Design review of a minibinder against a bacterial HTH domain protein

The starting design was a 94-residue helical minibinder, sitting with its first and fourth helices against a bacterial DNA-binding protein that contains a helix-turn-helix (HTH) domain. All structures here are models, and every binding effect is a prediction drawn from them.

Target sequence: MPLPPHIQGIQKLPTQFDLPDEGIVLEDIEKKLIHRAIEKAGGNKSKAAKLLGITRRKLYSMLERLG

Starting binder: SEEEEEEEEGELSDAEEIILIILRYFVYQFIREMMRRGLSNREAVRRAVRYYRRLARRALGRRISEEEARELVRKLISDGSAGEFLAEFFAELQ

The predicted pose of the binder on its target:
């Protein structure tokens, strides 16, 4: 399966990561990432947290904030 | 400088957690590339640990111990479902 264009080829693996230029973009990514993980987990938040590599407690905290 | 230099007990902020998830995605792709190039599992792990520690230091100012980094890398290798989920997510995001 081909990789996304921005990481295709892996010849340009990041050696340094910069924060996104806009906080709005990061929050949009957060919302999509969390909802997609829950959807992939069939609504099971424990599985969703595992997919994200965070604790279930953190996932609930994020969901409450994003509300 | 004035950032809570260690925050070791303080929880990561939500933004920091998302950044770490993104870093895990990069580490997962790095591991796959090293193995695709023919490196042994042990060598790929060693390089991925160094890579992750460098990324976390630069993105978050966070010093991750070698042991903590190795634990993460082992999890990414032993349970590829998280890495595959992230790869699929970021592919669709773009």
């Amino acid at each position: 399966m081909p990789l996304p264009p921005h990481i295709q080829g892996i010849q340009k693996l990041p050696t340094q990561f910069d924060l996104p230029d806009e906080g709005i973009v990061l929050e949009d990514i957060e919302k999509k990432l969390i909802h997609r993980a829950i959807e992939k987990a069939g609504g099971n938040k424990s599985k969703a947290a595992k997919l994200l590599g965070i604790t279930r407690r953190k996932l609930y905290s994020m969901l409450e904030r994003l509300g | 400088s004035e950032e809570e230099e260690e925050e070791e007990e303080g929880e990561l902020s939500d933004a920091e957690e998302i950044i770490l998830i993104i870093l895990r995605y990069f580490v997962y792709q790095f591991i796959r590339e090293m193995m695709r190039r023919g490196l042994s599992n042990r060598e790929a792990v060693r390089r991925a640990v160094r890579y992750y520690r460098r990324l976390a230091r630069r993105a978050l100012g966070r010093r991750i111990s070698e042991e903590e980094a190795r634990e993460l890398v082992r999890k990414l290798i032993s349970d590829g479902s998280a890495g595959e989920f992230l790869a699929e997510f970021f592919a669709e995001l773009q």

On binder helix 1, D14 formed salt bridges with target K58 and R65, I18 and I21 lay against the target's helices, and I19, F26 and F30 met its N-terminal loop region. On helix 4, F85 and F89 covered target L33 and R36, flanked by salt bridges from E88 and E92. Each variant was built on the incumbent, the best design up to that point, and compared with it.

1. In our computational screen, L12→R + Q29→F was predicted to weaken binding. Binder residue 12 kept its hydrogen bond to target K58, which used the backbone and so needed no particular side chain. Helix 1 position 29 found no steady partner as either residue. Binder E88 lost its salt bridge to target R36, but the contacts gave no clear explanation. The starting design remained the incumbent.

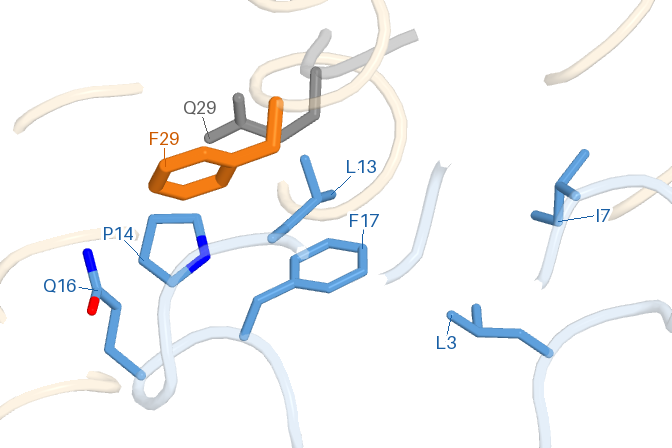
Q29→F near target L13, P14 and F17, with the old side chain gray, the new one orange and target residues blue. Dashes in these pictures mark polar contacts in a single prediction; the discussion ignores those that don't recur across predictions.

2. With A82→Q, the binder was expected to bind more tightly. The helix 4 alanine had only rested on target L51. Glutamine kept that contact and hydrogen-bonded to the backbone of target L51 and L52, plausibly because its amide could reach polar groups exposed at the helix end. Binder R58 also gained a hydrogen bond to target Q16, while E88 lost its bridge to target R36. This variant became the incumbent.

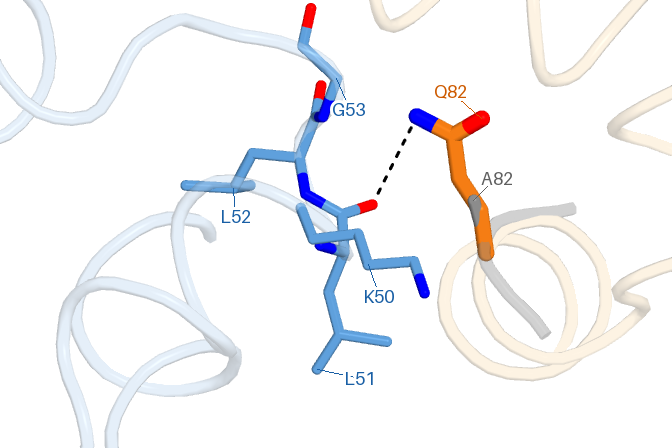
A82→Q beside target K50, L51, L52 and G53.

3. I'd call S13→D + F89→W a heavy predicted loser for binding. Binder loop position 13 only grazed target K58 either way. On helix 4, tryptophan kept phenylalanine's contacts with target L33 and R36 but traded K32 for I29, and binder helix 2 lost contacts with target Q16 and F17. The larger ring may have fitted poorly, though the aspartate could also have contributed. Neither replacement was kept.

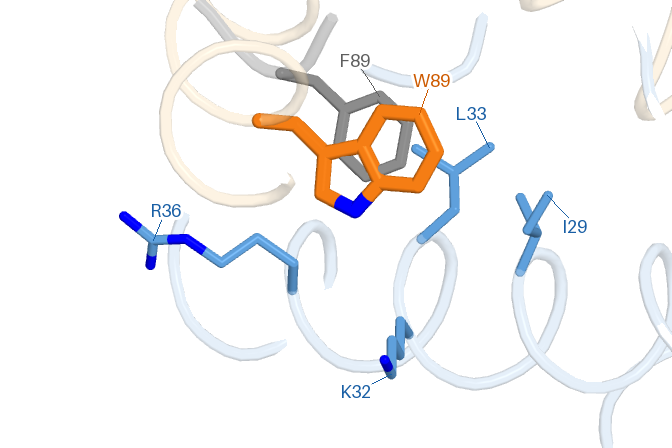
F89→W against target I29, K32, L33 and R36.

4. Relative to the incumbent, Y25→E + D79→F seemed to strongly disfavor complex formation in the model. Binder Y25, on helix 1, had hydrogen-bonded to the backbone of target H6, and D79, on helix 3, had paired with target K50. The variant could not be placed reliably, so its contacts were unknown. Losing an aromatic ring, losing a charge pair, or both might have been responsible. It was discarded.

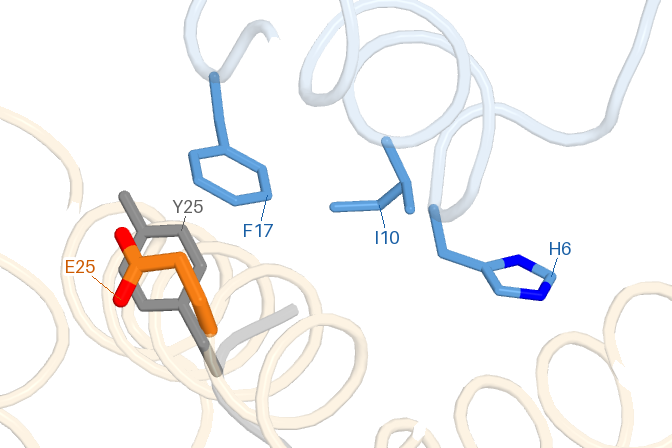
Y25→E with target H6, I10 and F17.

5. The screen predicted that R24→K would leave binding about unchanged. The helix 1 arginine had hydrogen-bonded to the backbone of target L52 and G53 and lain against G53. Lysine retained only the bond to G53, suggesting that arginine's extra contacts were worth little. The incumbent stayed.

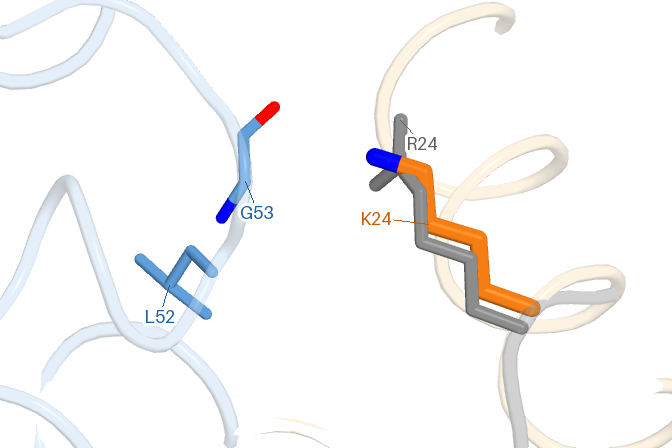
R24→K beside target L52 and G53.

6. With R24→P + E33→R, the binder was expected to bind about as tightly. Proline gave up the bonds to target L52 and G53, and binder position 33 had no stable partner with either charge. The binder shifted, and its D14 lost the bridge to target K58 but also left the like charge of E30, while its E17 gained a bridge to target R65. These changes may have offset each other, even though proline usually strains a helix. The pair was not adopted.

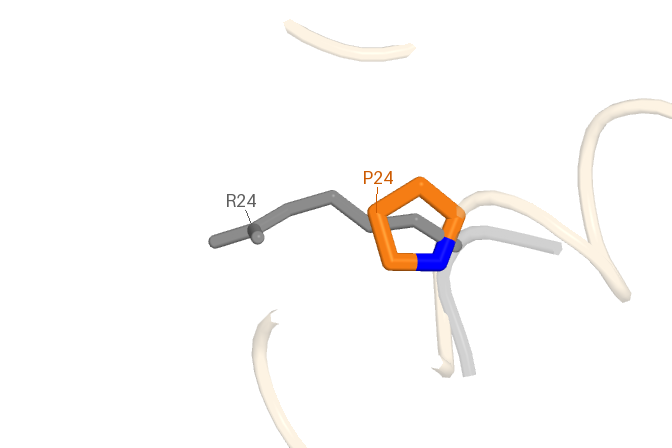
R24→P, with the old binder laid onto the new pose and no target residue close enough to draw.

7. I'd call I18→V + R24→M a predicted winner for binding. Both sat on helix 1. The smaller valine kept contact with target E30 but left L26, and methionine made no lasting contact where arginine had bonded to target L52 and G53. Contacts were only lost, so they did not explain the gain, and neither replacement could be credited alone. Both were carried into the new incumbent.

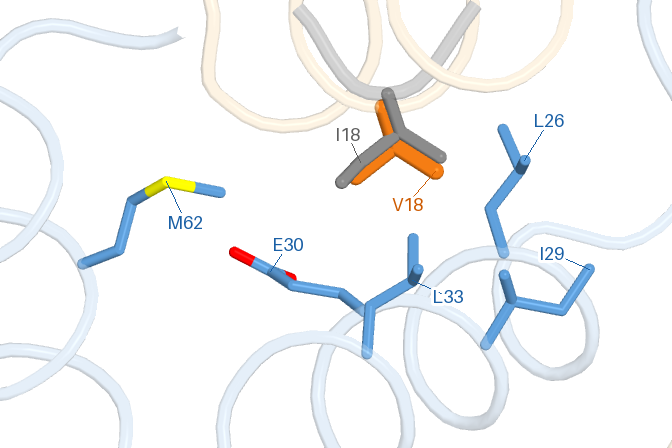
I18→V among target L26, I29, E30, L33 and M62.

8. Against the incumbent, M35→R + S81→E seemed to leave predicted complex formation unaffected. Binder position 35, on helix 1, stayed out of steady contact. On helix 4, serine had brushed target L51, and glutamate also brushed K47 without forming a salt bridge. Nearness to an opposite charge was apparently not enough. The incumbent was retained.

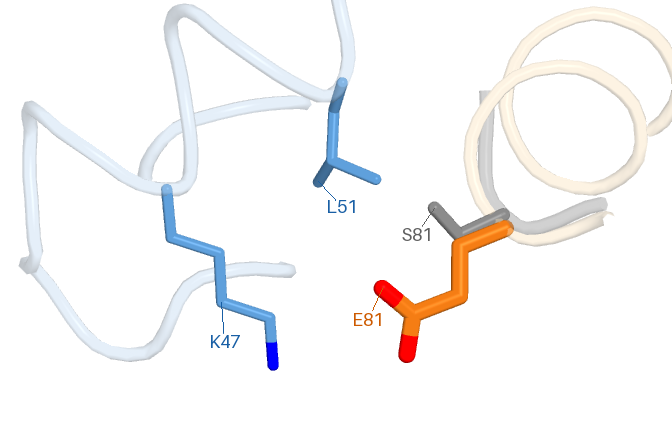
S81→E near target K47 and L51.

9. In the screen, A15→R + S81→E was predicted to make little difference to binding. On helix 1, the long arginine side chain lay against target L26, which alanine had hardly reached. Binder E81 again only skimmed target L51. Both positions looked like tolerant edges of the interface, and neither replacement was kept.

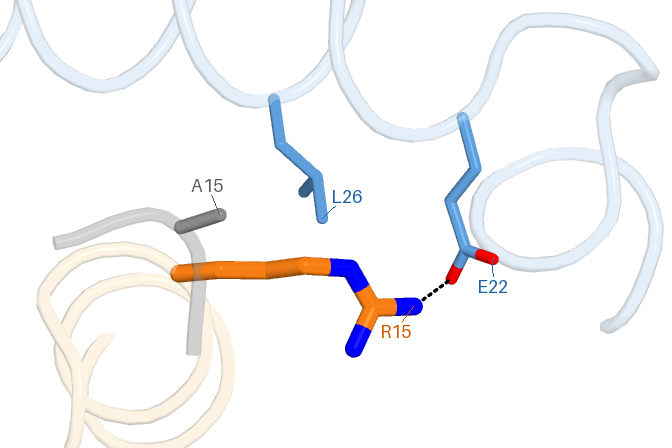
A15→R near target E22 and L26.

10. With Q82→V, the binder was expected to bind less tightly. Both residues rested on target L51, and in this incumbent glutamine no longer showed its earlier hydrogen bonds. With valine, binder I21 lost target L52, F85 lost target L33 and D14 lost target M62. Since alanine had also fared worse, glutamine's longer polar side chain probably seated the binder better here. Q82 stayed.

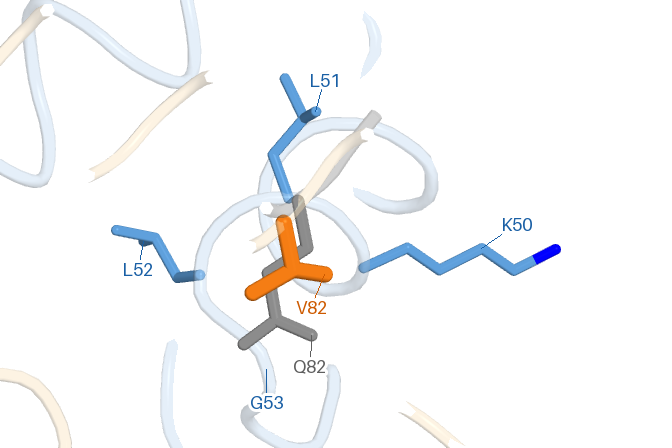
Q82→V beside target K50, L51, L52 and G53.

11. I'd call A59→Y + A91→D neutral for predicted binding. The helix 2 alanine had touched target F17, whereas tyrosine found no steady partner, and helix 4 position 91 had none before or after. The binder shifted, and its I19, L23 and F26 also lost target F17. That this cost so little suggested that the target's loop could be accommodated in several ways. The incumbent stood.

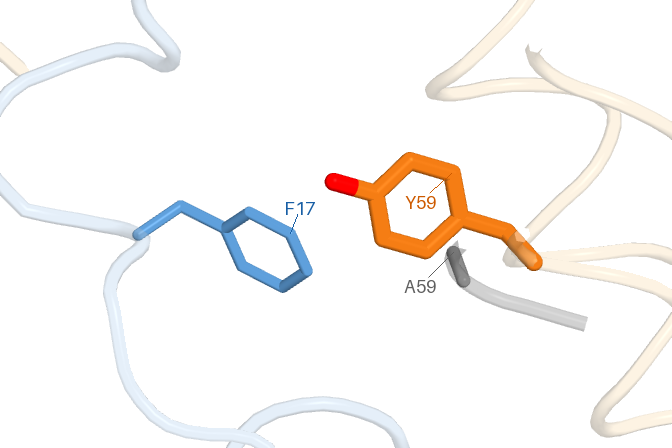
A59→Y with target F17.

12. Relative to the incumbent, E33→D seemed to leave modeled complex formation much as it was. The helix 1 glutamate had grazed target G9 and I10, and the shorter aspartate lost even that. Binder L23, F30 and Y51 also dropped contacts with the target's loop. As with arginine earlier, position 33 appeared to matter little. The replacement was not kept.

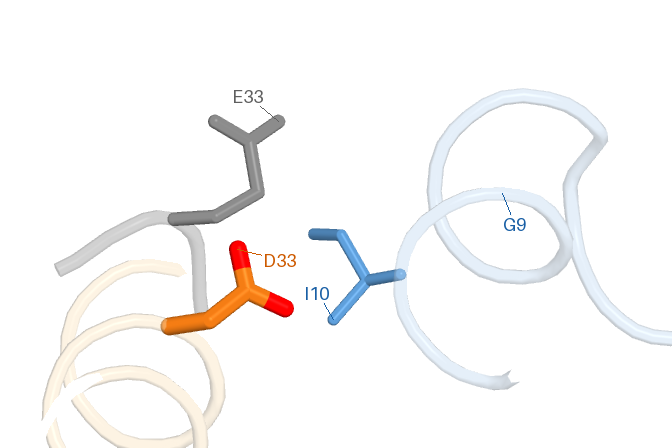
E33→D near target G9 and I10.

13. Our screen predicted that A59→Y alone would leave binding roughly unchanged. The binder shifted again, and tyrosine lay on target L19 where alanine had met F17. Binder I19, L23 and F30 lost contacts with the target's loop, while Q82 regained a hydrogen bond to the backbone of target L52. The added bulk seemed to rearrange the interface without net benefit, and A59 stayed.

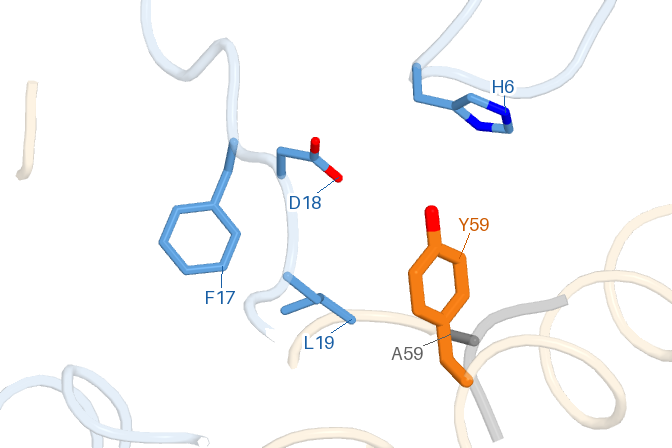
A59→Y with target H6, F17, D18 and L19.

14. With D14→G + F26→Q, the binder was expected to bind less tightly. Glycine removed the salt bridges to target K58 and R65 and the packing on M62, and may have loosened the start of helix 1. Glutamine made no steady contact where the ring had met target P14 and F17. The lost charge pairs were a plausible cause, but the two effects could not be separated. The pair was rejected.

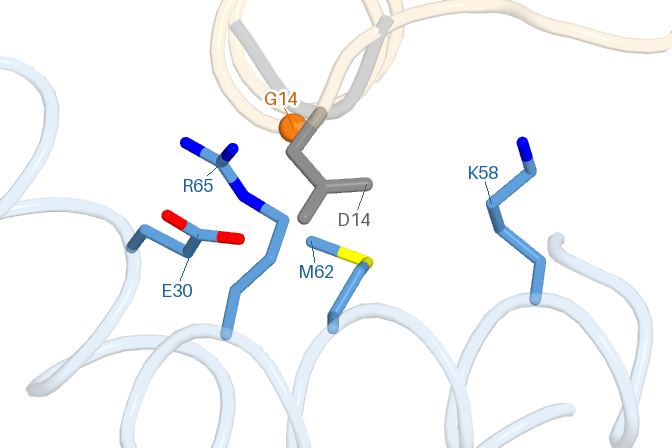
D14→G with target E30, K58, M62 and R65.

15. I'd call I21→L + F30→M a predicted loser for binding. On helix 1, leucine kept target L33 and L52 but lost I54, while methionine kept target L13 but lost I7. Binder Q82 also left target L51. Both replacements preserved nonpolar character, so side-chain shape probably mattered at one or both sites. The incumbent was unchanged.

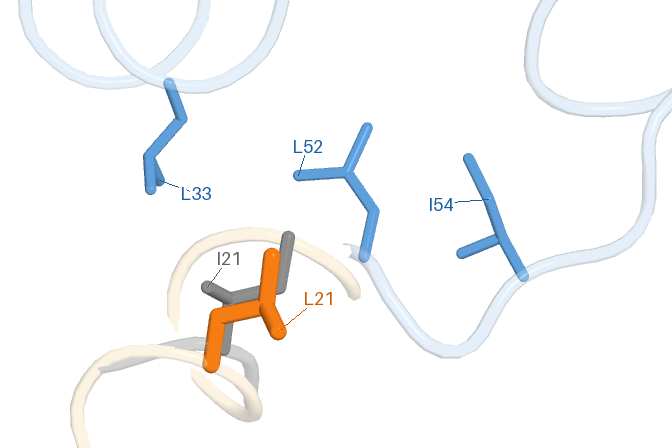
I21→L against target L33, L52 and I54.

16. Compared with the incumbent, S81→V + F89→L seemed to sharply disfavor complex formation in the model. Binder position 81 still only brushed target L51. Leucine kept target L33 and R36 but lost K32, the binder shifted, and its F85 came off target L33. With tryptophan at 89 also part of a large predicted loss, phenylalanine looked like the best fit, although neither replacement there was tested alone. This variant was dropped.

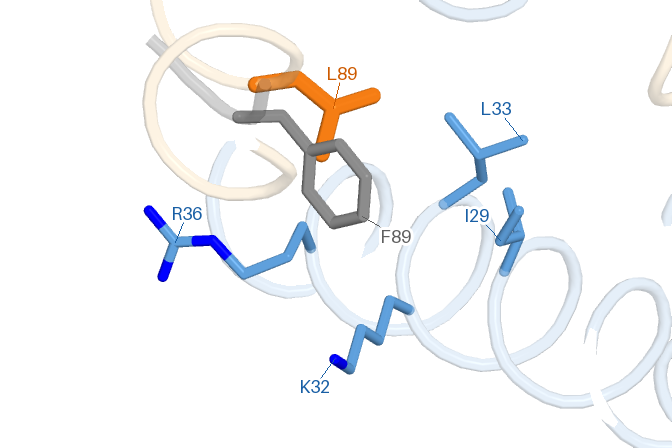
F89→L against target I29, K32, L33 and R36.

17. In the screen, E17→T was predicted to leave binding essentially unchanged. The helix 1 glutamate had lain against target I54 and K58 without a salt bridge, and threonine met K58 and M62 instead. The position apparently supplied packing that did not depend on charge. E17 was retained.

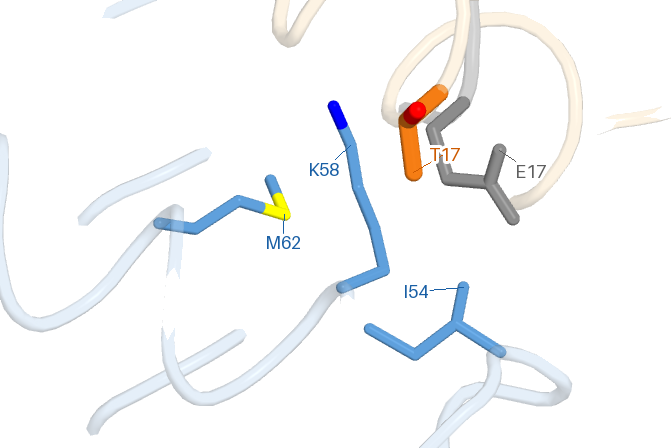
E17→T beside target I54, K58 and M62.

18. With I22→H + L23→S, the binder was expected to bind far less tightly. Both original helix 1 residues had rested on target F17. Histidine kept that contact, but serine hardly reached it, and binder I19 lost target L26 while V18 gained it. Making two adjacent nonpolar residues polar probably damaged this hydrophobic patch, and perhaps the binder's own packing. Neither was carried forward.

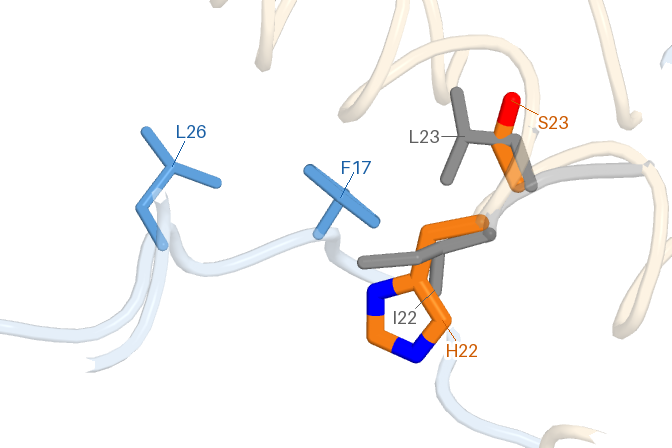
I22→H + L23→S with target F17 and L26.

19. I'd call F26→N + L55→N a predicted winner for binding. On helix 1, phenylalanine had met target P14 and F17, whereas asparagine lay against Q16 and hydrogen-bonded to the backbone of F17. On helix 2, N55 gave up leucine's contacts with target T15 and Q16. Binder I22 and L23 gained target L19. The loop may have settled better against smaller, polar residues, though neither replacement could take sole credit. This variant became the incumbent.

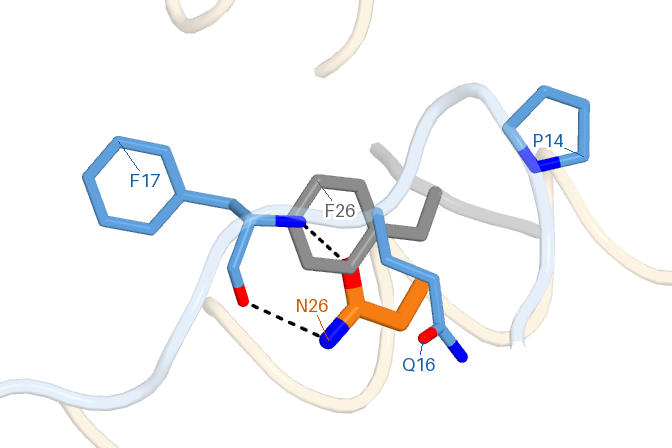
F26→N beside target P14, Q16 and F17.

The best design overall carried I18→V + R24→M + F26→N + L55→N + A82→Q. It was predicted to bind far better than the start, and its interface was modeled with confidence.

Final binder: SEEEEEEEEGELSDAEEVILIILMYNVYQFIREMMRRGLSNREAVRRAVRYYRRNARRALGRRISEEEARELVRKLISDGSQGEFLAEFFAELQ

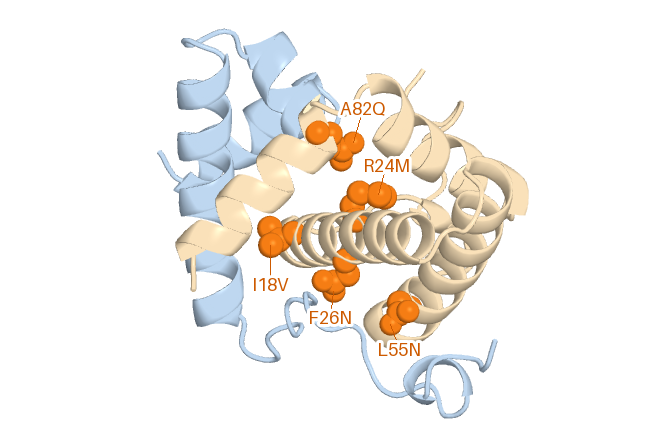
The final complex, with the target pale blue, the binder pale orange and side chains that differ from the start as orange spheres.

The predictions favored a shape-matched nonpolar center, with binder I21 on target L33, L52 and I54, and F85 and F89 over target L33 and R36. Beside it, they favored glutamine over alanine or valine at binder position 82, against target L51. Acidic binder residues bordered this center in the final model: D14 at target K58 and R65, E88 at K40, and E92 at R36.

Along the target's loop, the predictions favored mixed chemistry. Nonpolar binder I22 and L23 covered the patch around target F17 and L19, while Y25 and N26 hydrogen-bonded to the loop's backbone. Asparagine at 26 and 55 was favored only as a pair, as were V18 and M24. Binder positions 15, 17, 24, 33, 35, 59 and 91 tolerated change, as did 81 with glutamate.

The largest predicted losses came from variants that resized binder F89, made I22 and L23 polar, or replaced Y25 and D79 together. Those changes, along with removing D14 or reshaping I21 and F30, looked best avoided, though each was tested only as part of a pair.